A phenylalanine on one helix of dihydrofolate reductase offers its aromatic ring to a binder, with acidic side chains beside it and a hydrophobic patch nearby. This is the site of the nanobody followed here. All structures and binding effects below come from computation, not from measurement in a lab.

Target sequence: MIQCVFAIGDTKMSDENWAFGFKGGLPWGRPIKKDMENFKMRTMGDVDLAAVVMGRNTFESLPKALEGRVNVVVSTDTSKPAPKAKNGDQPDVYTAITNDGGLKELLEVIEKLQGLVSVIGGPSLIEKAVDFADRIVLTYVQRAGINDPFEYDVGISKEMIQELYFDFATKEEHNYFLDDYLISEQILERKKA

Starting nanobody: QVQLVESGGGLVQPGGSLRLSCAASGRGFDKLIINWVRQPPGKGLEWVSGISKNGKKTTYADSVEGRFTIIRDNDKKMVYLQMTSLKTEDTAVYYCAKGGFPPFPPLFDYEGQGTQVTVSS

Here is the predicted structure of the unmutated complex.
Amino acid sequence: MIQCVFAIGDTKMSDENWAFGFKGGLPWGRPIKKDMENFKMRTMGDVDLAAVVMGRNTFESLPKALEGRVNVVVSTDTSKPAPKAKNGDQPDVYTAITNDGGLKELLEVIEKLQGLVSVIGGPSLIEKAVDFADRIVLTYVQRAGINDPFEYDVGISKEMIQELYFDFATKEEHNYFLDDYLISEQILERKKA
Amino acid sequence: QVQLVESGGGLVQPGGSLRLSCAASGRGFDKLIINWVRQPPGKGLEWVSGISKNGKKTTYADSVEGRFTIIRDNDKKMVYLQMTSLKTEDTAVYYCAKGGFPPFPPLFDYEGQGTQVTVSS
Repeated sequence: MIQCVFAIGDTKMSDENWAFGFKGGLPWGRPIKKDMENFKMRTMGDVDLAAVVMGRNTFESLPKALEGRVNVVVSTDTSKPAPKAKNGDQPDVYTAITNDGGLKELLEVIEKLQGLVSVIGGPSLIEKAVDFADRIVLTYVQRAGINDPFEYDVGISKEMIQELYFDFATKEEHNYFLDDYLISEQILERKKA
Repeated sequence: QVQLVESGGGLVQPGGSLRLSCAASGRGFDKLIINWVRQPPGKGLEWVSGISKNGKKTTYADSVEGRFTIIRDNDKKMVYLQMTSLKTEDTAVYYCAKGGFPPFPPLFDYEGQGTQVTVSS
């Protein structure tokens, strides 16, 4: 199973992006417990040792490496040292990807070895990986108040998110009200040809 | 800025057919993904169908798949919703919209008054 697993935050209707990151962290600041529990469950799955694949900036934004999963960081430039999480943890794998064919091959190798691989960020890596994914786990976060969008300095294209629904169908939807947030988790599966 | 205006609603019997129209005005219509959303009586909005910028890809809610067809004509700045095998559950005000994504209807940007479809025996 190759999947993308990520969360987006509400933004103004006039914005071209959903919120993905802010000041090296989440747009909503502190992690939301239910979102983190869902993320762990979805990225671990039912396999012995799942993998997570991400870009440099996403790994550096983590408080620590993701426990119980093989942490794979991909970069277009590995002349720099491997990134560190905020606590100093290093990834299990640090490798170069120079084109979309290389990303596909990496994801397929990891899938074969680990059974489950999840691409978790950042936006440019997700935009490439959705072409190869069997499943998307998309979490939408909004504040409970009316017209209270998130600030962000890392965005993900609203158009790219809309385009997912041409190739993927929603199979599950889970809605939560927690800590002044509305959270919607969707499981999208690739449509059969 | 693009403005979208719905038309073509009416009263039909169960099993009947109807074609809704969405007329666009302004610049940039051909660069927008367009969706139909609907609001059944006393309920919230629900997503119905979407069409890509060039009209080559379409998507449908499970409840309408196989019965509804979304079509786009960028030269005429039009989107259509061809509805067939209509059911009483299809009774709603229908809107064409930009932005948003399923299943989050409040995220869709619609500015028209919508068009009423009533399916009644």

Numbering runs sequentially along each chain, not by an antibody scheme. That phenylalanine is the target's Phe166, surrounded at the start by the binder's Ile33, Ser52, Lys57 and Thr59. Each variant makes replacements in the best binder so far, called the parent.

## Variant 1: I51F and P102G

Together, I51F and P102G are predicted to underperform the parent by a wide margin. The binder's Ile51 only grazes the target's Phe166, while its Pro102 rests on target Tyr165 and makes a backbone hydrogen bond to it. The variant has no reliable pose. Glycine may loosen the binding loop, but the two effects cannot be separated.

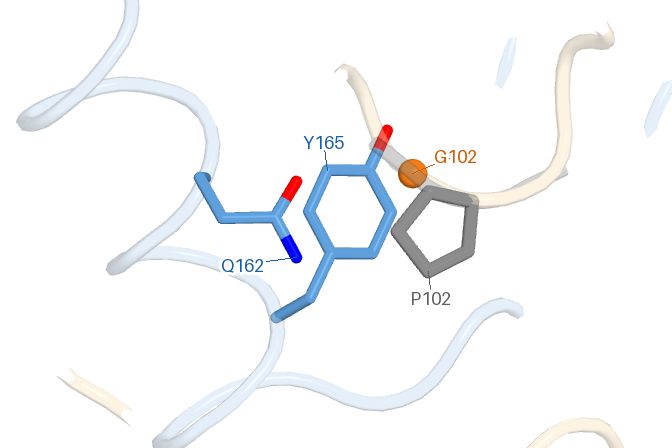
P102G beside target Gln162 and Tyr165, with the old side chain in gray, the new in orange and target residues in blue. In every panel, a dashed line is a polar contact in that particular model; the text counts only contacts that most of the models share.

## Variant 2: G100A

The predicted effect of G100A is reduced target engagement. The parent's Gly100 forms a backbone hydrogen bond with target Gln162, and with alanine the binder's placement becomes uncertain. The loop may need a shape that glycine adopts most easily.

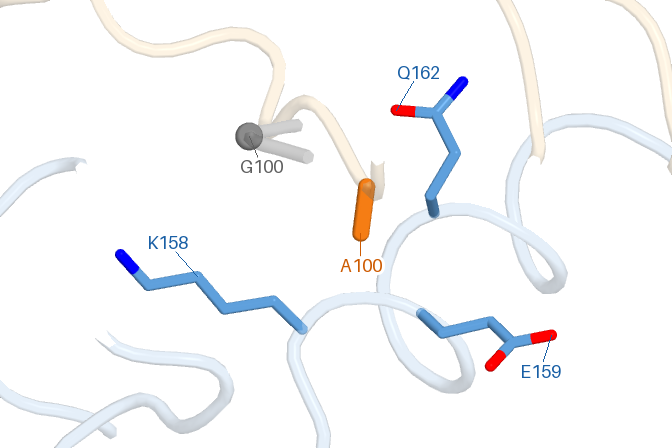
G100A near target Lys158, Glu159 and Gln162, with the parent overlaid on the new pose.

## Variant 3: T59W and D109F

Scoring T59W with D109F suggests far poorer predicted binding. Binder Thr59 nestles against the target's Tyr165 and Phe166, hydrogen bonding to the Tyr165 backbone and to Lys191, while binder Asp109 touches target Met13. No dependable pose emerges. Tryptophan probably cannot reproduce threonine's compact polar fit, though either replacement could be responsible.

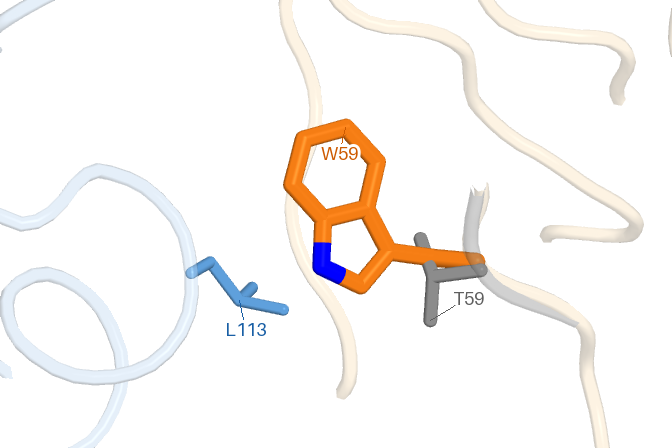
T59W near target Leu113, with the parent overlaid on the new pose.

## Variant 4: K31E and F104H

The variant with K31E and F104H brings a predicted affinity gain and becomes the parent. Binder Phe104 lies against the target's Tyr140, Ser184 and Gln186, whereas histidine leans on target Glu173 and makes backbone hydrogen bonds with Glu173 and Ser184. Binder position 31 goes from no lasting contact to brushing target Glu159.

The binder gives up Pro102's hydrogen bond and Asp109's packing. A polar ring plausibly suits these polar strand residues, but K31E may contribute too.

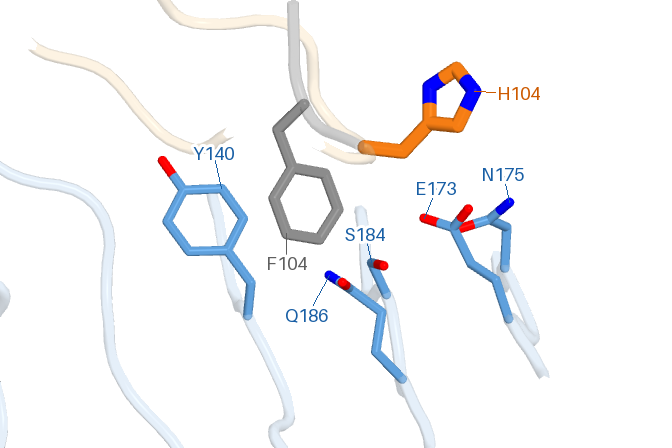
F104H among target Tyr140, Glu173, Asn175, Ser184 and Gln186.

## Variant 5: P106S and D109E

With P106S and D109E, predicted binding goes up, and both are carried forward. Binder Glu109 packs against target Met13, which the shorter aspartate only skims. Binder Ser106 lightly touches the same methionine, where proline has no consistent partner, and His104 now settles against target Tyr140. Glutamate's extra reach may help, although neither replacement is tested alone.

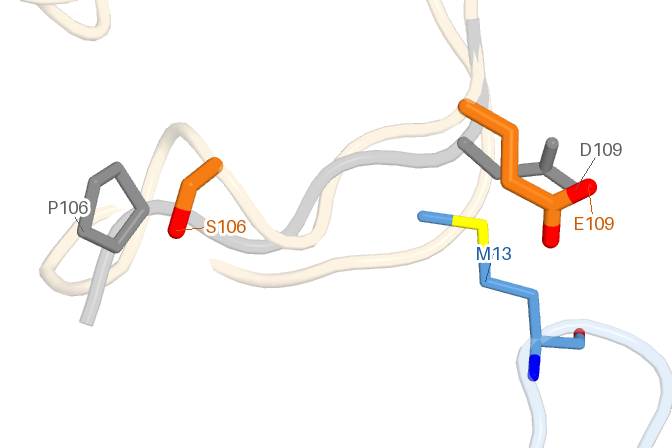
D109E and P106S beside target Met13.

## Variant 6: K57W

K57W is predicted to fall far short of the parent. Binder Lys57 does two jobs, lying along target Phe166 and forming a salt bridge with target Asp167. Tryptophan adds bulk and cannot supply the charge, which may be why no convincing pose is found.

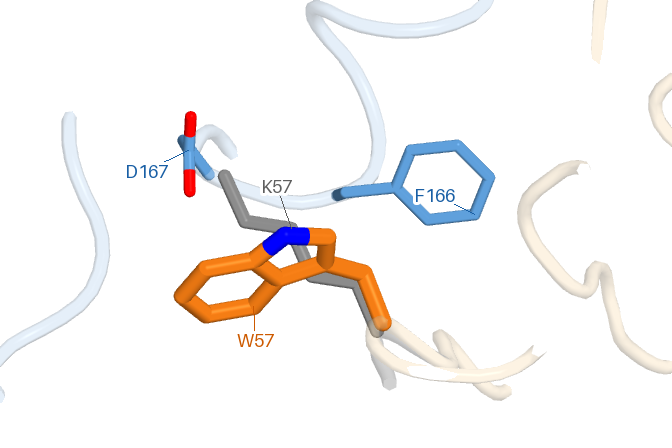
K57W beside target Phe166 and Asp167.

## Variant 7: H104A

H104A sharply reduces modelled target engagement. In this parent, His104 contacts target Tyr140 and hydrogen bonds to target Ser184, while alanine holds no stable contact. Since nothing else is replaced, this argues that position 104 needs a side chain long enough to reach the strands.

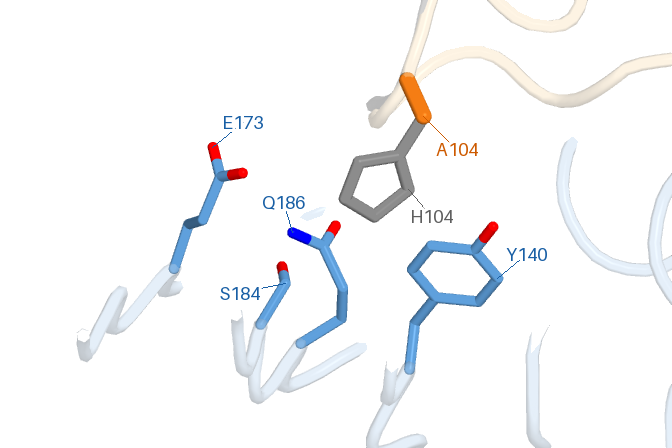
H104A with target Tyr140, Glu173, Ser184 and Gln186.

## Variant 8: G100L and E109V

Modelling G100L with E109V suggests much poorer binding. The parent's Gly100 hydrogen bonds to target Gln162, and its Glu109 meets target Met13. The variant cannot be placed with confidence. The earlier alanine result makes Leu100 a suspect, without clearing Val109.

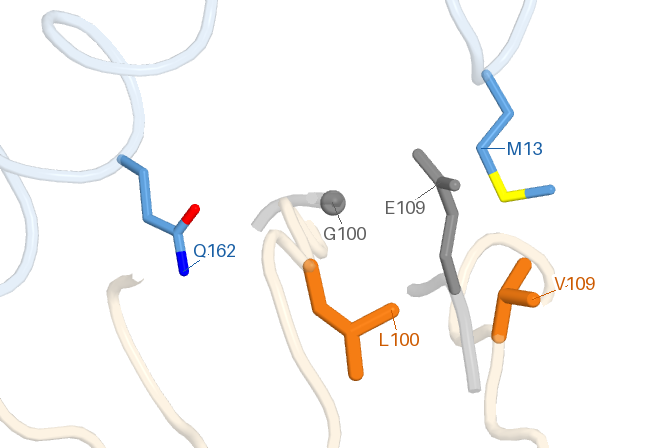
G100L and E109V with target Met13 and Gln162.

## Variant 9: I33R

Variant I33R shows a large loss of predicted affinity. Binder Ile33 fits against the target's Gln162 and Phe166, and arginine leaves the pose unresolved. A long, charged side chain is probably ill suited to this snug spot, even with acidic target residues nearby.

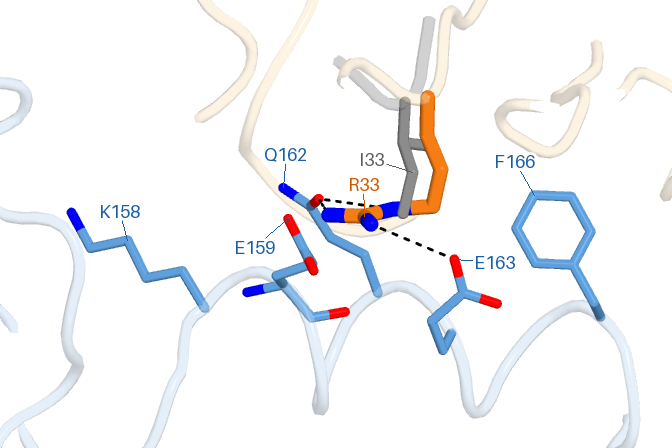
I33R with target Lys158, Glu159, Gln162, Glu163 and Phe166.

## Variant 10: G50L and G100L

With G50L and G100L, computed binding drops steeply. Binder Leu50 presses on target Phe166, which glycine hardly reaches, and Leu100 swaps the backbone bond to target Gln162 for contact with target Trp18. The binder's Phe101 also gains target Leu138, but its His104 loses target Tyr140 and its Leu107 loses Trp18. The added hydrophobic contacts seem to come at the expense of the loop's existing fit.

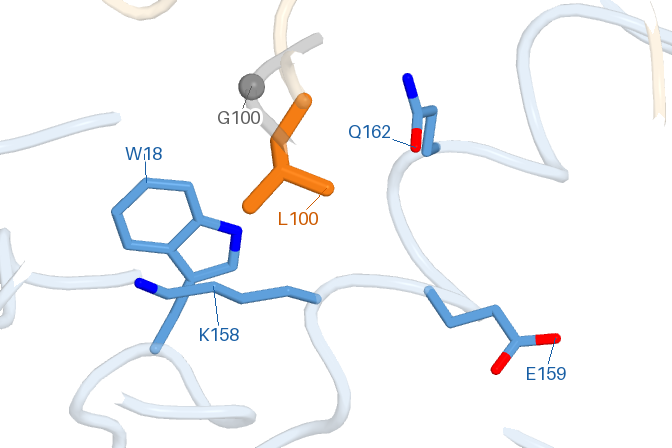
G100L with target Trp18, Lys158, Glu159 and Gln162.

## Variant 11: N35R and I51V

The pair N35R and I51V is expected to bind far less well than the parent. Before and after, binder position 35 only brushes target Gln162, and position 51 only brushes target Phe166. The contacts do not explain this result.

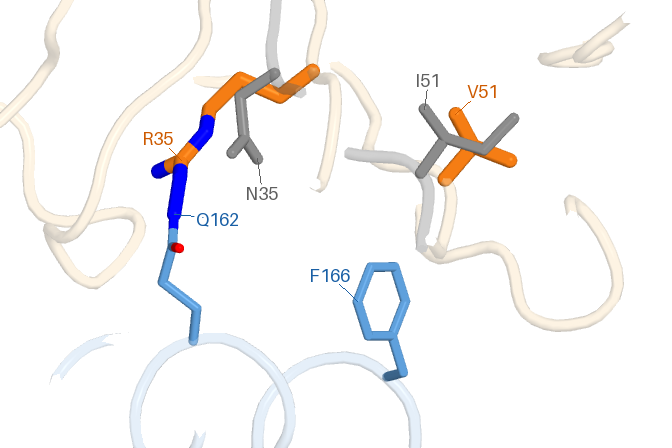
N35R and I51V with target Gln162 and Phe166.

## Variant 12: I33Q and K53Y

The effect of I33Q with K53Y is greatly reduced predicted engagement. The parent's Ile33 sits on target Gln162 and Phe166, and its Lys53 lies against target Glu159 in a salt bridge. The variant has no trustworthy pose. Making the first position polar and removing the second's charge could each be costly.

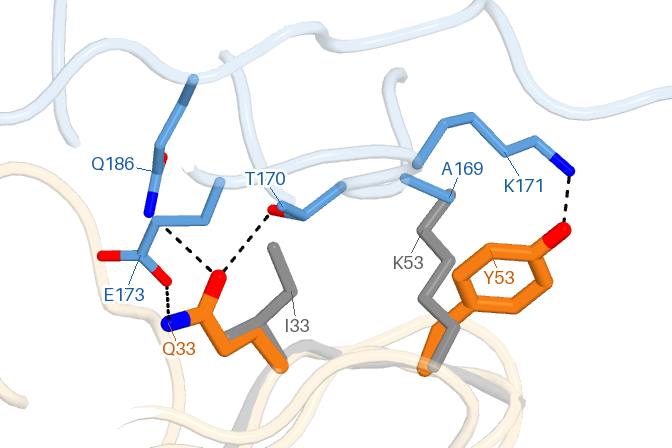
I33Q and K53Y near target Ala169, Thr170, Lys171, Glu173 and Gln186, with the parent overlaid on the new pose.

## Variant 13: F101L

Scoring F101L suggests roughly unchanged predicted binding, and the parent stays. Binder Phe101 touches the target's Trp18, Tyr140, Ile161 and Tyr165. Leucine keeps only Trp18 and Ile161, and binder Leu107 slips off Trp18. An aromatic ring appears dispensable here if the side chain stays hydrophobic.

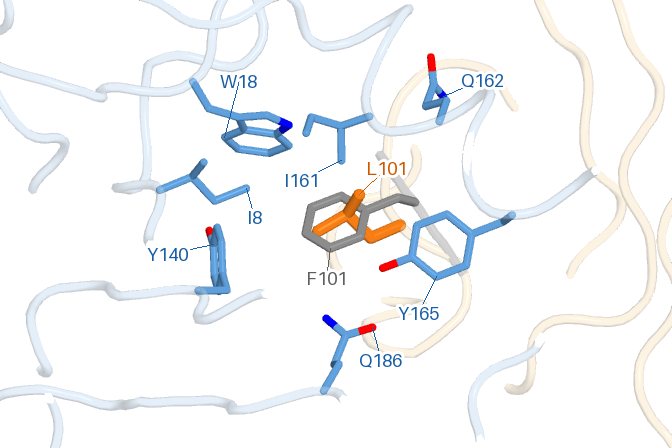
F101L among target Ile8, Trp18, Tyr140, Ile161, Gln162, Tyr165 and Gln186.

## Variant 14: F101K and P102V

Combining F101K and P102V gives a large predicted affinity loss. Binder Lys101 keeps target Tyr165 and hydrogen bonds to target Thr170, but leaves the rest of the hydrophobic patch. Binder Val102 loses proline's contact with Tyr165 and merely grazes target Gln162.

Although binder Pro103 gains target Tyr140, the hold on the helix frays: binder Ile33 and Gly99 lose their Gln162 contacts, and Lys53 stops packing against target Glu159. A charge probably suits the patch poorly, though losing proline may matter as well.

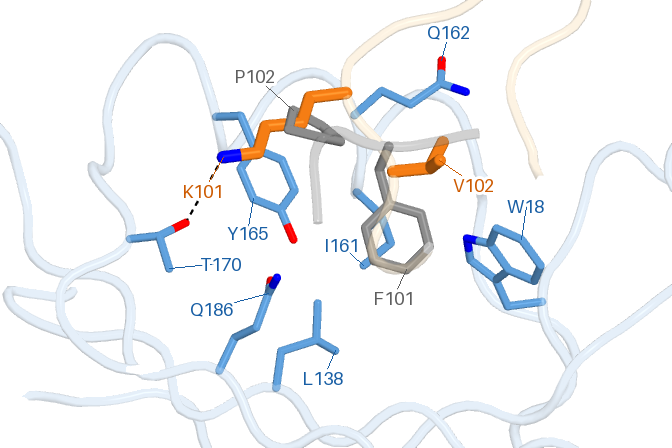
F101K and P102V with target Trp18, Leu138, Ile161, Gln162, Tyr165, Thr170 and Gln186.

## Variant 15: F101M

With F101M, predicted binding goes up, and the replacement is kept. Binder Met101 retains the target's Trp18, Tyr140, Ile161 and Tyr165 and also reaches Ile8. Binder His104 gains a hydrogen bond to target Gln186, while Gly100 loses its bond to target Gln162. Flexible methionine may follow the contours of the patch better than a rigid ring.

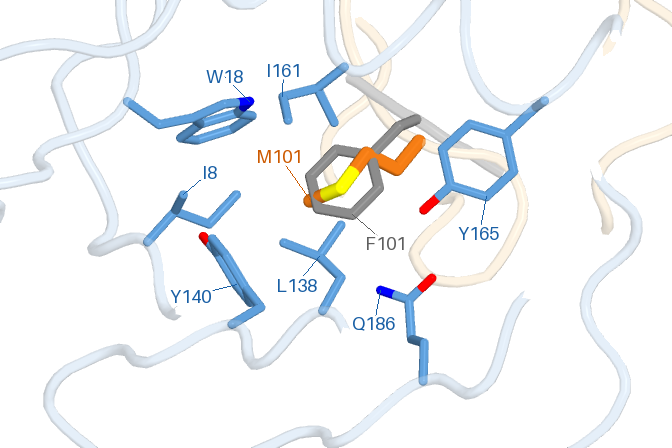
F101M among target Ile8, Trp18, Leu138, Tyr140, Ile161, Tyr165 and Gln186.

## What this target wants

The best design is variant 15, carrying K31E, F101M, F104H, P106S and D109E. It is predicted to bind far better than the starting nanobody, with a confidently modelled interface.

Final sequence: QVQLVESGGGLVQPGGSLRLSCAASGRGFDELIINWVRQPPGKGLEWVSGISKNGKKTTYADSVEGRFTIIRDNDKKMVYLQMTSLKTEDTAVYYCAKGGMPPHPSLFEYEGQGTQVTVSS

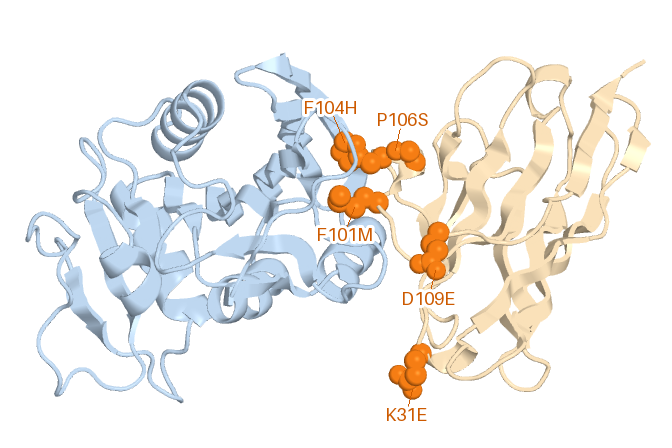
The whole final complex, with the target in pale blue, the binder in pale orange and side chains that differ from the start as orange spheres.

Along the target's helix, the predictions favor compact packing flanked by positive charges. The binder's Ile33, Ser52 and Thr59 gather around target Phe166, with Thr59 adding hydrogen bonds, while its Lys53 and Lys57 pair with target Glu159 and Asp167.

In the binder's long loop, they favor a hydrophobic residue at 101 for the patch around target Trp18, with methionine the best of those tried. Histidine at 104 suits the target's Tyr140, Ser184 and Gln186 by offering both a ring and hydrogen bonds. Binder Pro102 and Leu107 cover target aromatics, and Glu109 reaches target Met13, though its benefit is seen only alongside Ser106. Glycine is preferred at binder position 100, probably for its size or backbone freedom, since the final design does without its hydrogen bond.

The changes to avoid are a side chain at 100, a cut to alanine at 104, arginine at 33 and tryptophan in place of the salt-bridging Lys57. Paired replacements also caution, less directly, against charge at 101, bulk at 59, and the loss of Lys53 or Pro102.